# Nanobody variants against a Rotaria LAGLIDADG homing endonuclease

Target, a LAGLIDADG homing endonuclease from Rotaria (possibly a single domain): MTAYIGIAIFEEKLTNDQRQYLREYYKMNKNPGQKQIYQIVKQWNINDFDFFMDLIEWFFDQNLEDIEREGRRLIACRIGA

Starting nanobody (VHH): ELQLVESGGGLVQAGGSLTVSCAASGFAVSDAAMGWSRQAPGKERELVAAIFSDGTPLYADTVKGRFTISRDNAKNTLYLQMNSLKPEDTAMYYCAARREGTAEDKSPSPDYWGQGTQVTVSG

Predicted complex (target, then binder):
Amino acid sequence: MTAYIGIAIFEEKLTNDQRQYLREYYKMNKNPGQKQIYQIVKQWNINDFDFFMDLIEWFFDQNLEDIEREGRRLIACRIGA
Amino acid sequence: ELQLVESGGGLVQAGGSLTVSCAASGFAVSDAAMGWSRQAPGKERELVAAIFSDGTPLYADTVKGRFTISRDNAKNTLYLQMNSLKPEDTAMYYCAARREGTAEDKSPSPDYWGQGTQVTVSG
Repeated sequence: MTAYIGIAIFEEKLTNDQRQYLREYYKMNKNPGQKQIYQIVKQWNINDFDFFMDLIEWFFDQNLEDIEREGRRLIACRIGA
Repeated sequence: ELQLVESGGGLVQAGGSLTVSCAASGFAVSDAAMGWSRQAPGKERELVAAIFSDGTPLYADTVKGRFTISRDNAKNTLYLQMNSLKPEDTAMYYCAARREGTAEDKSPSPDYWGQGTQVTVSG
């Protein structure tokens, strides 16, 4: 069995408009609640549990990437100081 | 190893009530987002309700105010209490689960779909 690449697979399933919408949404709201995320999938007329959970995990992953990036920045700052 | 088994479906008169259950094994229901979906003949499966690991519920507009999702951590079981049932609620009801908050490896589909339990509302 090949390894899962869940977030990359999820993003490839989105339309270009959906990907752009999520990027702009994330800039304005990094921590949407489950009801807010449900409204996103509802506006796309997607009524699927798996897709909904995948989108929740997408926001979680974006936060993890930000945390890793900020951690590298803080380490660089400490070394420079 | 993860398993979801739905039960409690049946035939009920319009305006009646019914509770369906989903027994989980291989994980704790308190550690997952769980949900009920339904599929009527000739229709696509649709999300009905979800409950997240923190206990927050979410409902589709078509069932809000009539259905209540809940769980019993001691019995490791998810419930959907359905009140004021209508003929359009007739469907096969499926339980689903996904871990949240610690997803290192995401699946596009949960492996935790049971066989479903039939709810039929007459009248």

The site is largely helical. Target Tyr38, Phe49, Phe52, Met53 and Ile56 form a hydrophobic patch, bordered by Lys35, Lys42, the loop residue Asn47 and the acidic Asp50 and Asp54. The nanobody meets this surface with its framework as well as its CDR loops. Each chain is numbered sequentially, not by an antibody scheme.

All structures and changes in binding described here are predicted, not measured. Each round is compared with the baseline, the best design up to that point, and its mutations are discarded unless stated otherwise.

## CDR2 and the base of CDR3

Round 1 puts valine in place of binder Leu58, and the modelled interface is plausibly less stable. This CDR2 leucine rests against target Lys35, Tyr38 and Phe52. Valine is shorter and branches nearer the backbone, but the variant has no reliable predicted pose, so its contacts cannot explain the loss.

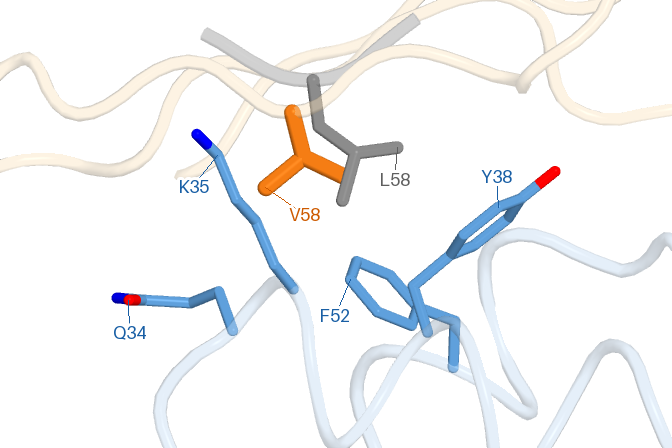
Valine (orange, new) in place of binder Leu58 (gray, old), with target Gln34, Lys35, Tyr38 and Phe52 in blue. Here and below, any dashes link polar atoms that lie close in one sampled model; the text counts only contacts that most of the models share.

In round 2, with histidine in place of binder Ala97, predicted affinity decreases. The alanine, at the base of CDR3, only grazes target Phe49. The variant cannot be placed with confidence, and one possible reading is that the position lacks room for a polar ring.

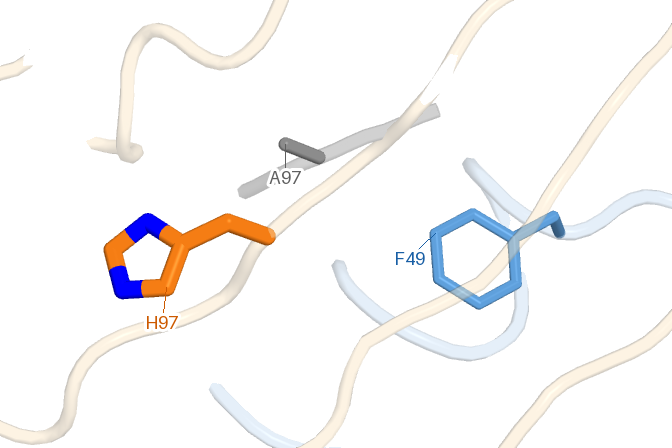
Histidine in place of binder Ala97, with target Phe49.

The round 3 binder, bearing leucine in place of Ala96, is predicted to engage the target less tightly than the baseline does. The alanine methyl group sits against target Phe49, so a longer side chain may crowd a contact that is already snug. Where the leucine would lie is uncertain.

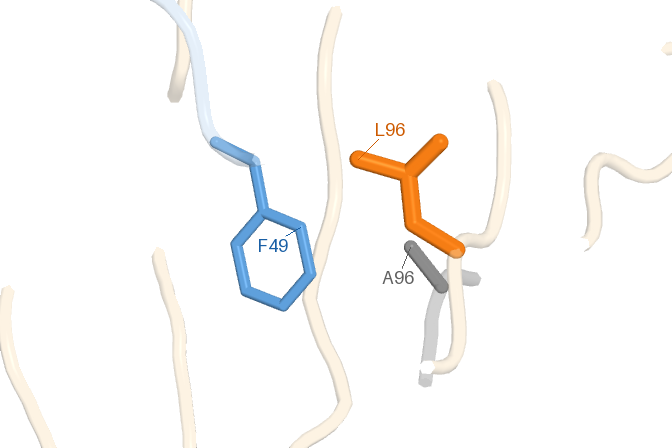
Leucine in place of binder Ala96, with target Phe49.

Round 4 tests tryptophan in place of binder Arg98 and tyrosine in place of Lys106, both in CDR3; against the baseline, computed binding is weaker. Arg98 lies on target Phe49 and Met53 and forms salt bridges with Asp50 and Asp54, whereas binder Lys106 only brushes target Tyr4. Losing the salt bridges is a plausible cause, but the mutations are not separated and no dependable pose emerges.

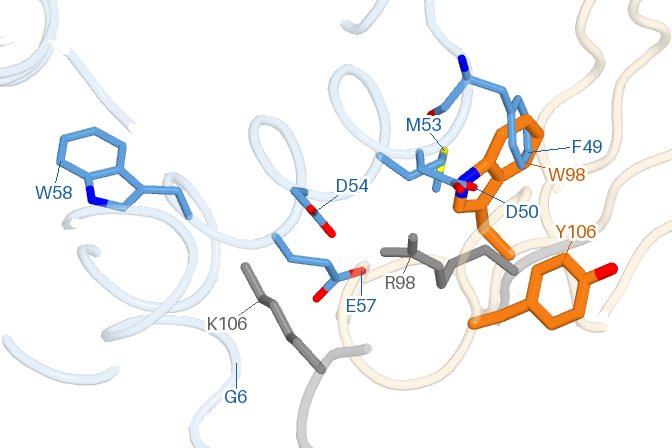
Tryptophan and tyrosine in place of binder Arg98 and Lys106, overlaid on the baseline pose, with target Phe49, Asp50, Met53 and Asp54.

## The CDR loops around the hydrophobic patch

When round 5 models tyrosine in place of binder Phe52, the complex is destabilized. This CDR2 ring nestles among target Gln34, Phe52 and Ile56. Tyrosine adds only a hydroxyl, which may be costly to bury in such nonpolar surroundings, although the variant's geometry is unresolved.

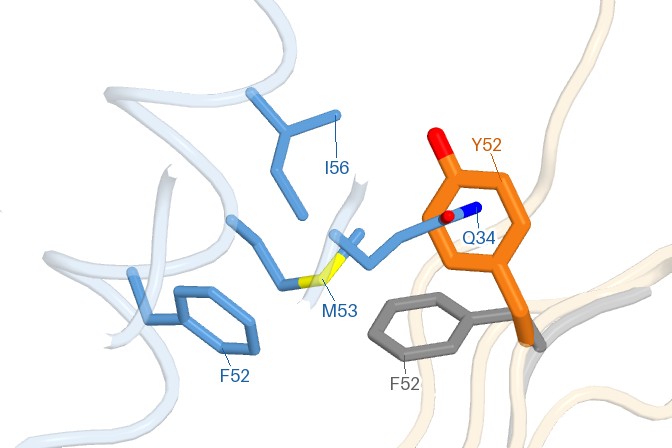
Tyrosine in place of binder Phe52, overlaid on the baseline pose, with target Gln34, Phe52, Met53 and Ile56.

Following the round 6 mutation, alanine in place of binder Glu100, predicted binding is reduced. This CDR3 glutamate has no persistent contact with the target, and the variant's placement is unclear. The contacts do not account for the result.

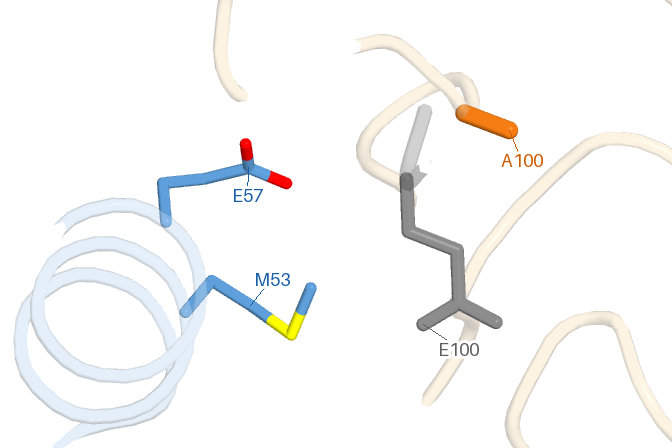
Alanine in place of binder Glu100, overlaid on the baseline pose, with target Met53 and Glu57.

Round 7 puts valine in place of binder Ala33, and the computed interface is plausibly less stable. Ala33, in CDR1, lies against target Met53. Valine keeps the hydrophobic character but yields no trustworthy pose, which suggests that small size matters here.

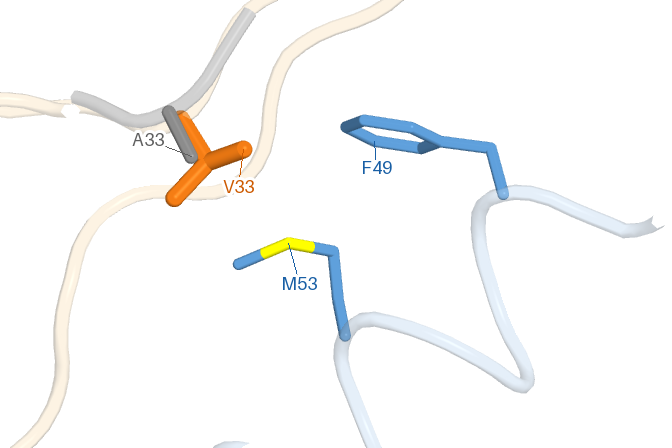
Valine in place of binder Ala33, overlaid on the baseline pose, with target Phe49 and Met53.

In round 8, with threonine in place of binder Ala28 and tyrosine in place of Lys106, affinity is expected to decrease. Ala28, in CDR1, makes no lasting contact, and Lys106 scarcely reaches target Tyr4. The new contacts are undetermined. The tyrosine also features in round 4, but neither round isolates its effect.

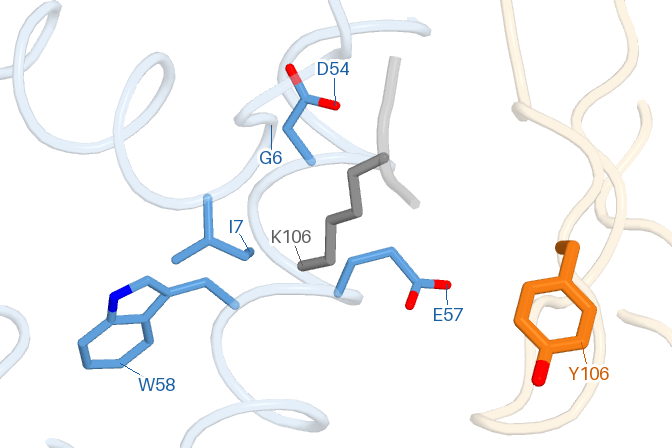
Tyrosine in place of binder Lys106, overlaid on the baseline pose, with target Gly6, Ile7, Asp54, Glu57 and Trp58.

The round 9 binder, bearing proline in place of Glu100 and threonine in place of Ser109, is predicted to hold the target less tightly than the baseline does. Neither original residue engages the target consistently, and the variant has no well-defined pose. Both replacements restrict the backbone, so either might disturb the shape of CDR3.

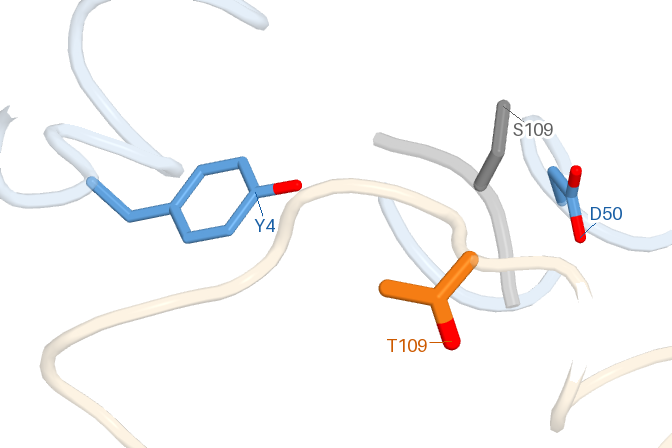
Threonine in place of binder Ser109, overlaid on the baseline pose, with target Tyr4 and Asp50.

Round 10 tests isoleucine in place of binder Ala96; relative to the baseline, predicted binding is weaker. Like leucine, isoleucine gives no reliable arrangement against target Phe49. The two results suggest that this ring leaves space for a methyl group and little more.

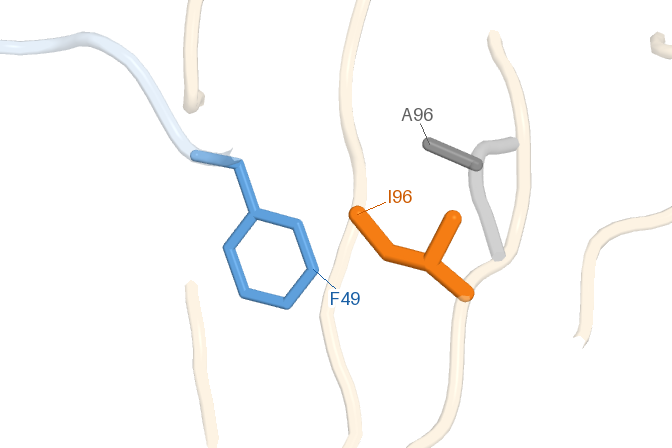
Isoleucine in place of binder Ala96, with target Phe49.

When round 11 models tryptophan in place of binder Lys106, the complex is destabilized. Here an aromatic residue at this position is unfavorable on its own. The lysine's glancing contact with target Tyr4 hardly explains why, and the tryptophan cannot be located with confidence.

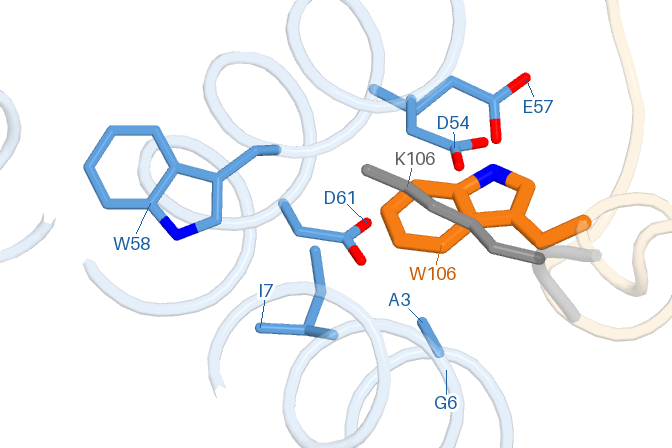
Tryptophan in place of binder Lys106, with target residues including Ile7, Asp54, Glu57, Trp58 and Asp61.

Following the round 12 mutations, phenylalanine in place of both binder Arg98 and Lys106, computed binding is reduced. Phenylalanine might cover target Phe49 and Met53, but it cannot pair with Asp50 and Asp54 as arginine does. As in round 4, removing positive charge near an acidic surface may be the cost, though the pose is uncertain and each mutation's share unknown.

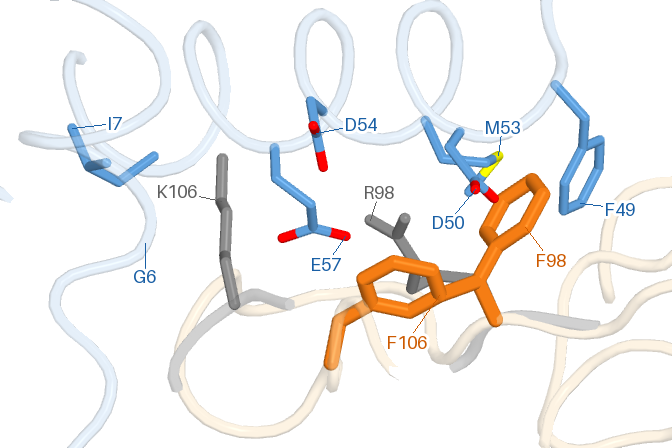
Phenylalanine in place of binder Arg98 and Lys106, overlaid on the baseline pose, with target Phe49, Asp50, Met53, Asp54 and Glu57.

Round 13 puts tyrosine in place of binder Ser109, and the modelled interface is plausibly less stable. The serine has no regular partner on the target, and the much larger tyrosine gives no convincing pose. The contacts leave the cause open.

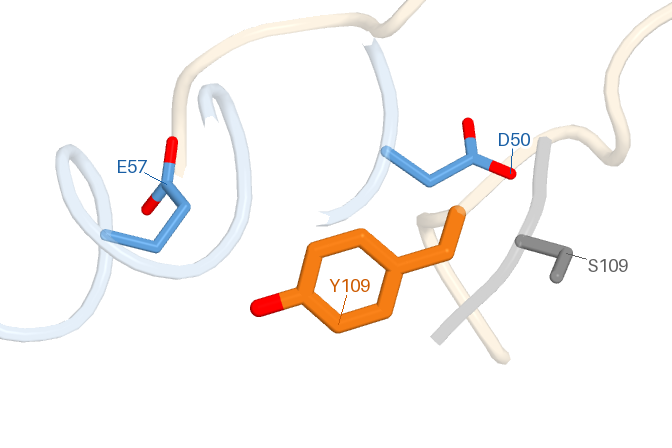
Tyrosine in place of binder Ser109, overlaid on the baseline pose, with target Asp50 and Glu57.

In round 14, with leucine in place of binder Ala33 and phenylalanine in place of Leu58, predicted affinity falls. The original residues meet target Met53 and the Lys35, Tyr38 and Phe52 cluster, respectively. Both mutations add bulk where the surfaces already touch, so either could cause crowding, but the modelled complex is too uncertain to tell.

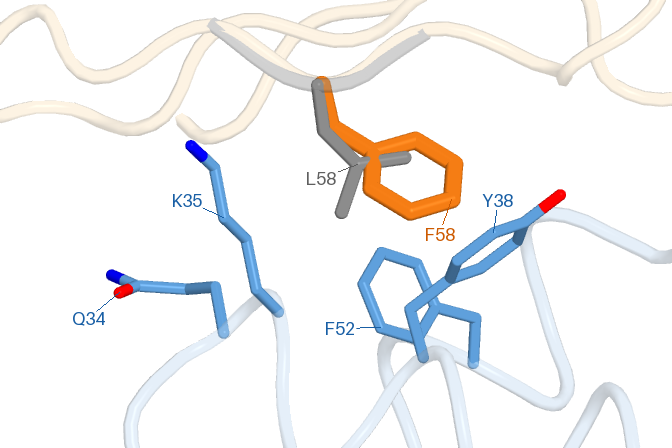
Phenylalanine in place of binder Leu58, overlaid on the baseline pose, with target Gln34, Lys35, Tyr38 and Phe52.

## The acidic helix and the Tyr38 flank of the target

The round 15 binder, bearing serine in place of Asp111, is predicted to engage the target far more tightly than the baseline does. The CDR3 aspartate has no stable contact, whereas the serine hydrogen-bonds to target Asp50. Elsewhere, binder Phe52 gains packing against target Met53, and binder Ser109 gains a hydrogen bond to target Glu57. Exchanging a carboxylate for a neutral hydroxyl probably relieves repulsion from the acidic helix while supplying a hydrogen-bond donor. This variant becomes the baseline.

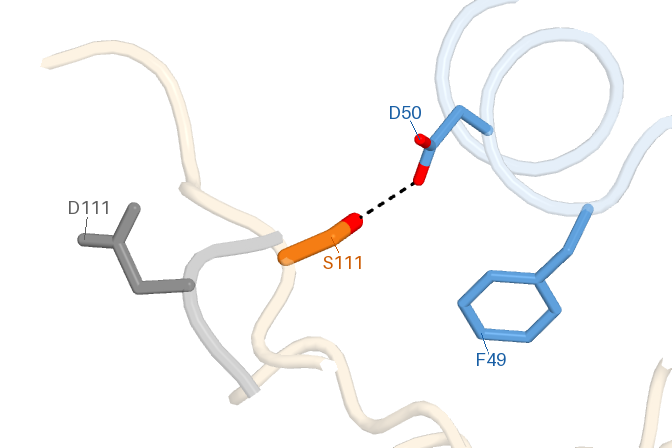
Serine in place of binder Asp111, with the earlier binder overlaid on the new pose beside target Phe49 and Asp50.

Round 16 tests valine in place of binder Leu58, now alongside Ser111; against the baseline, predicted binding is stronger. The leucine in this background touches target Gln34, Lys35, Tyr38 and Phe52, and valine keeps all but Gln34. Binder Thr56 now rests on target Lys35, and binder Ala60 gains a backbone hydrogen bond with target Tyr38, perhaps because the shorter side chain lets its neighbors approach. The same mutation is unfavorable in round 1, so its benefit appears to depend on Ser111. Val58 is carried forward.

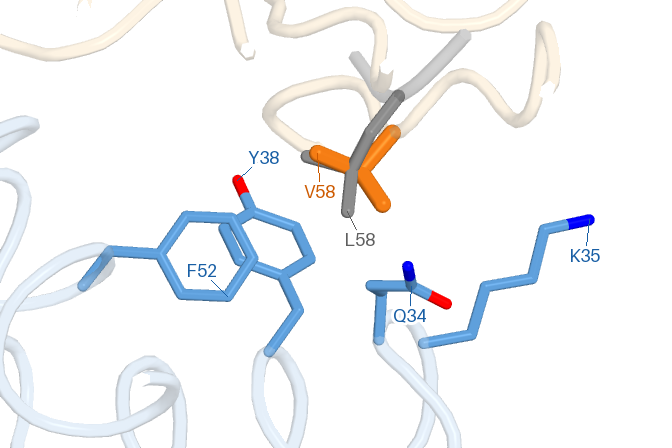
Valine in place of binder Leu58, with target Gln34, Lys35, Tyr38 and Phe52.

When round 17 models threonine in place of binder Pro57 and arginine in place of Gly101, the complex is stabilized. Position 57, in CDR2, only skims target Lys35 before and after. In CDR3, where glycine has no steady partner, Arg101 lies along target Glu57 and Phe60 and forms salt bridges with target Glu57 and Asp61.

Binder Lys106 also settles against target Phe60 and Leu64, and binder Trp113 hydrogen-bonds to target Asp50, while binder Ser109 loses its hydrogen bonding to target Glu57. The contacts suggest a better match of charge along the helix, although neither mutation is tested alone. Both are kept.

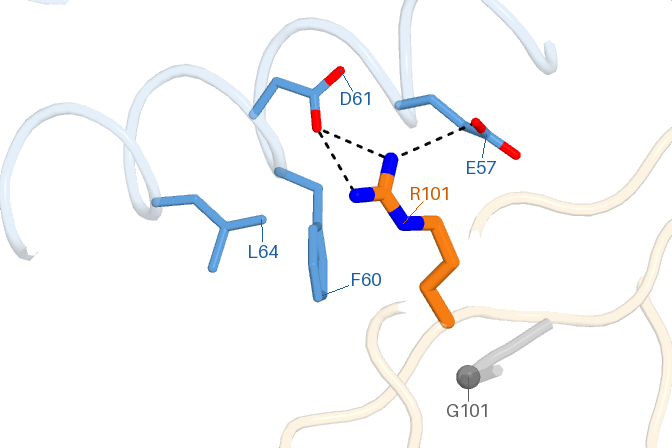
Arginine in place of binder Gly101, with target Glu57, Phe60, Asp61 and Leu64.

## The interface as a whole

The best design overall carries Thr57, Val58, Arg101 and Ser111, and it is predicted to bind far more strongly than the starting nanobody, with a confidently modelled interface.

Its sequence: ELQLVESGGGLVQAGGSLTVSCAASGFAVSDAAMGWSRQAPGKERELVAAIFSDGTTVYADTVKGRFTISRDNAKNTLYLQMNSLKPEDTAMYYCAARRERTAEDKSPSPSYWGQGTQVTVSG

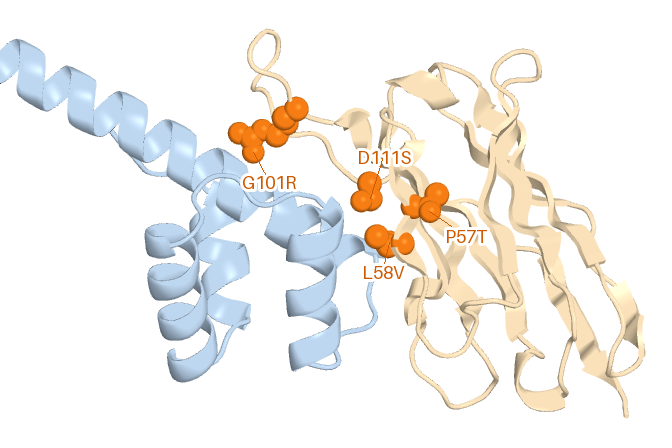
The final complex, with the target in pale blue, the binder in pale orange and side chains that differ from the start as orange spheres.

Over the hydrophobic patch, the predictions favor a close fit without added bulk: alanine at binder positions 33 and 96, against target Met53 and Phe49, and phenylalanine at binder position 52, against target Phe52, Met53 and Ile56. Binder position 58 suits an aliphatic residue, with valine preferred once Ser111 is present. The framework contributes too. Binder Leu47 and Trp113 both cover target Phe49, the Leu47 backbone pairs with that of target Asn47, and binder Asp61 forms a salt bridge with target Lys42.

Along the acidic helix, the predictions favor positive charge and neutral hydrogen-bond donors. Arginines at binder positions 98 and 101 together pair with target Asp50, Asp54, Glu57 and Asp61 while packing against Met53 and Phe60. Binder position 111 prefers serine to aspartate beside target Asp50, and binder Lys106 lies on target Phe60 and Leu64.

The predictions disfavor larger residues at binder positions 33, 96 and 97, tyrosine at 52 or 109, and variants that trade Arg98 or Lys106 for aromatic rings. Removing negative charge is not favored everywhere, since alanine in place of binder Glu100 lowers predicted binding. These cautions all come from the starting background, and position 58 shows that a preference can reverse after a change elsewhere in the interface.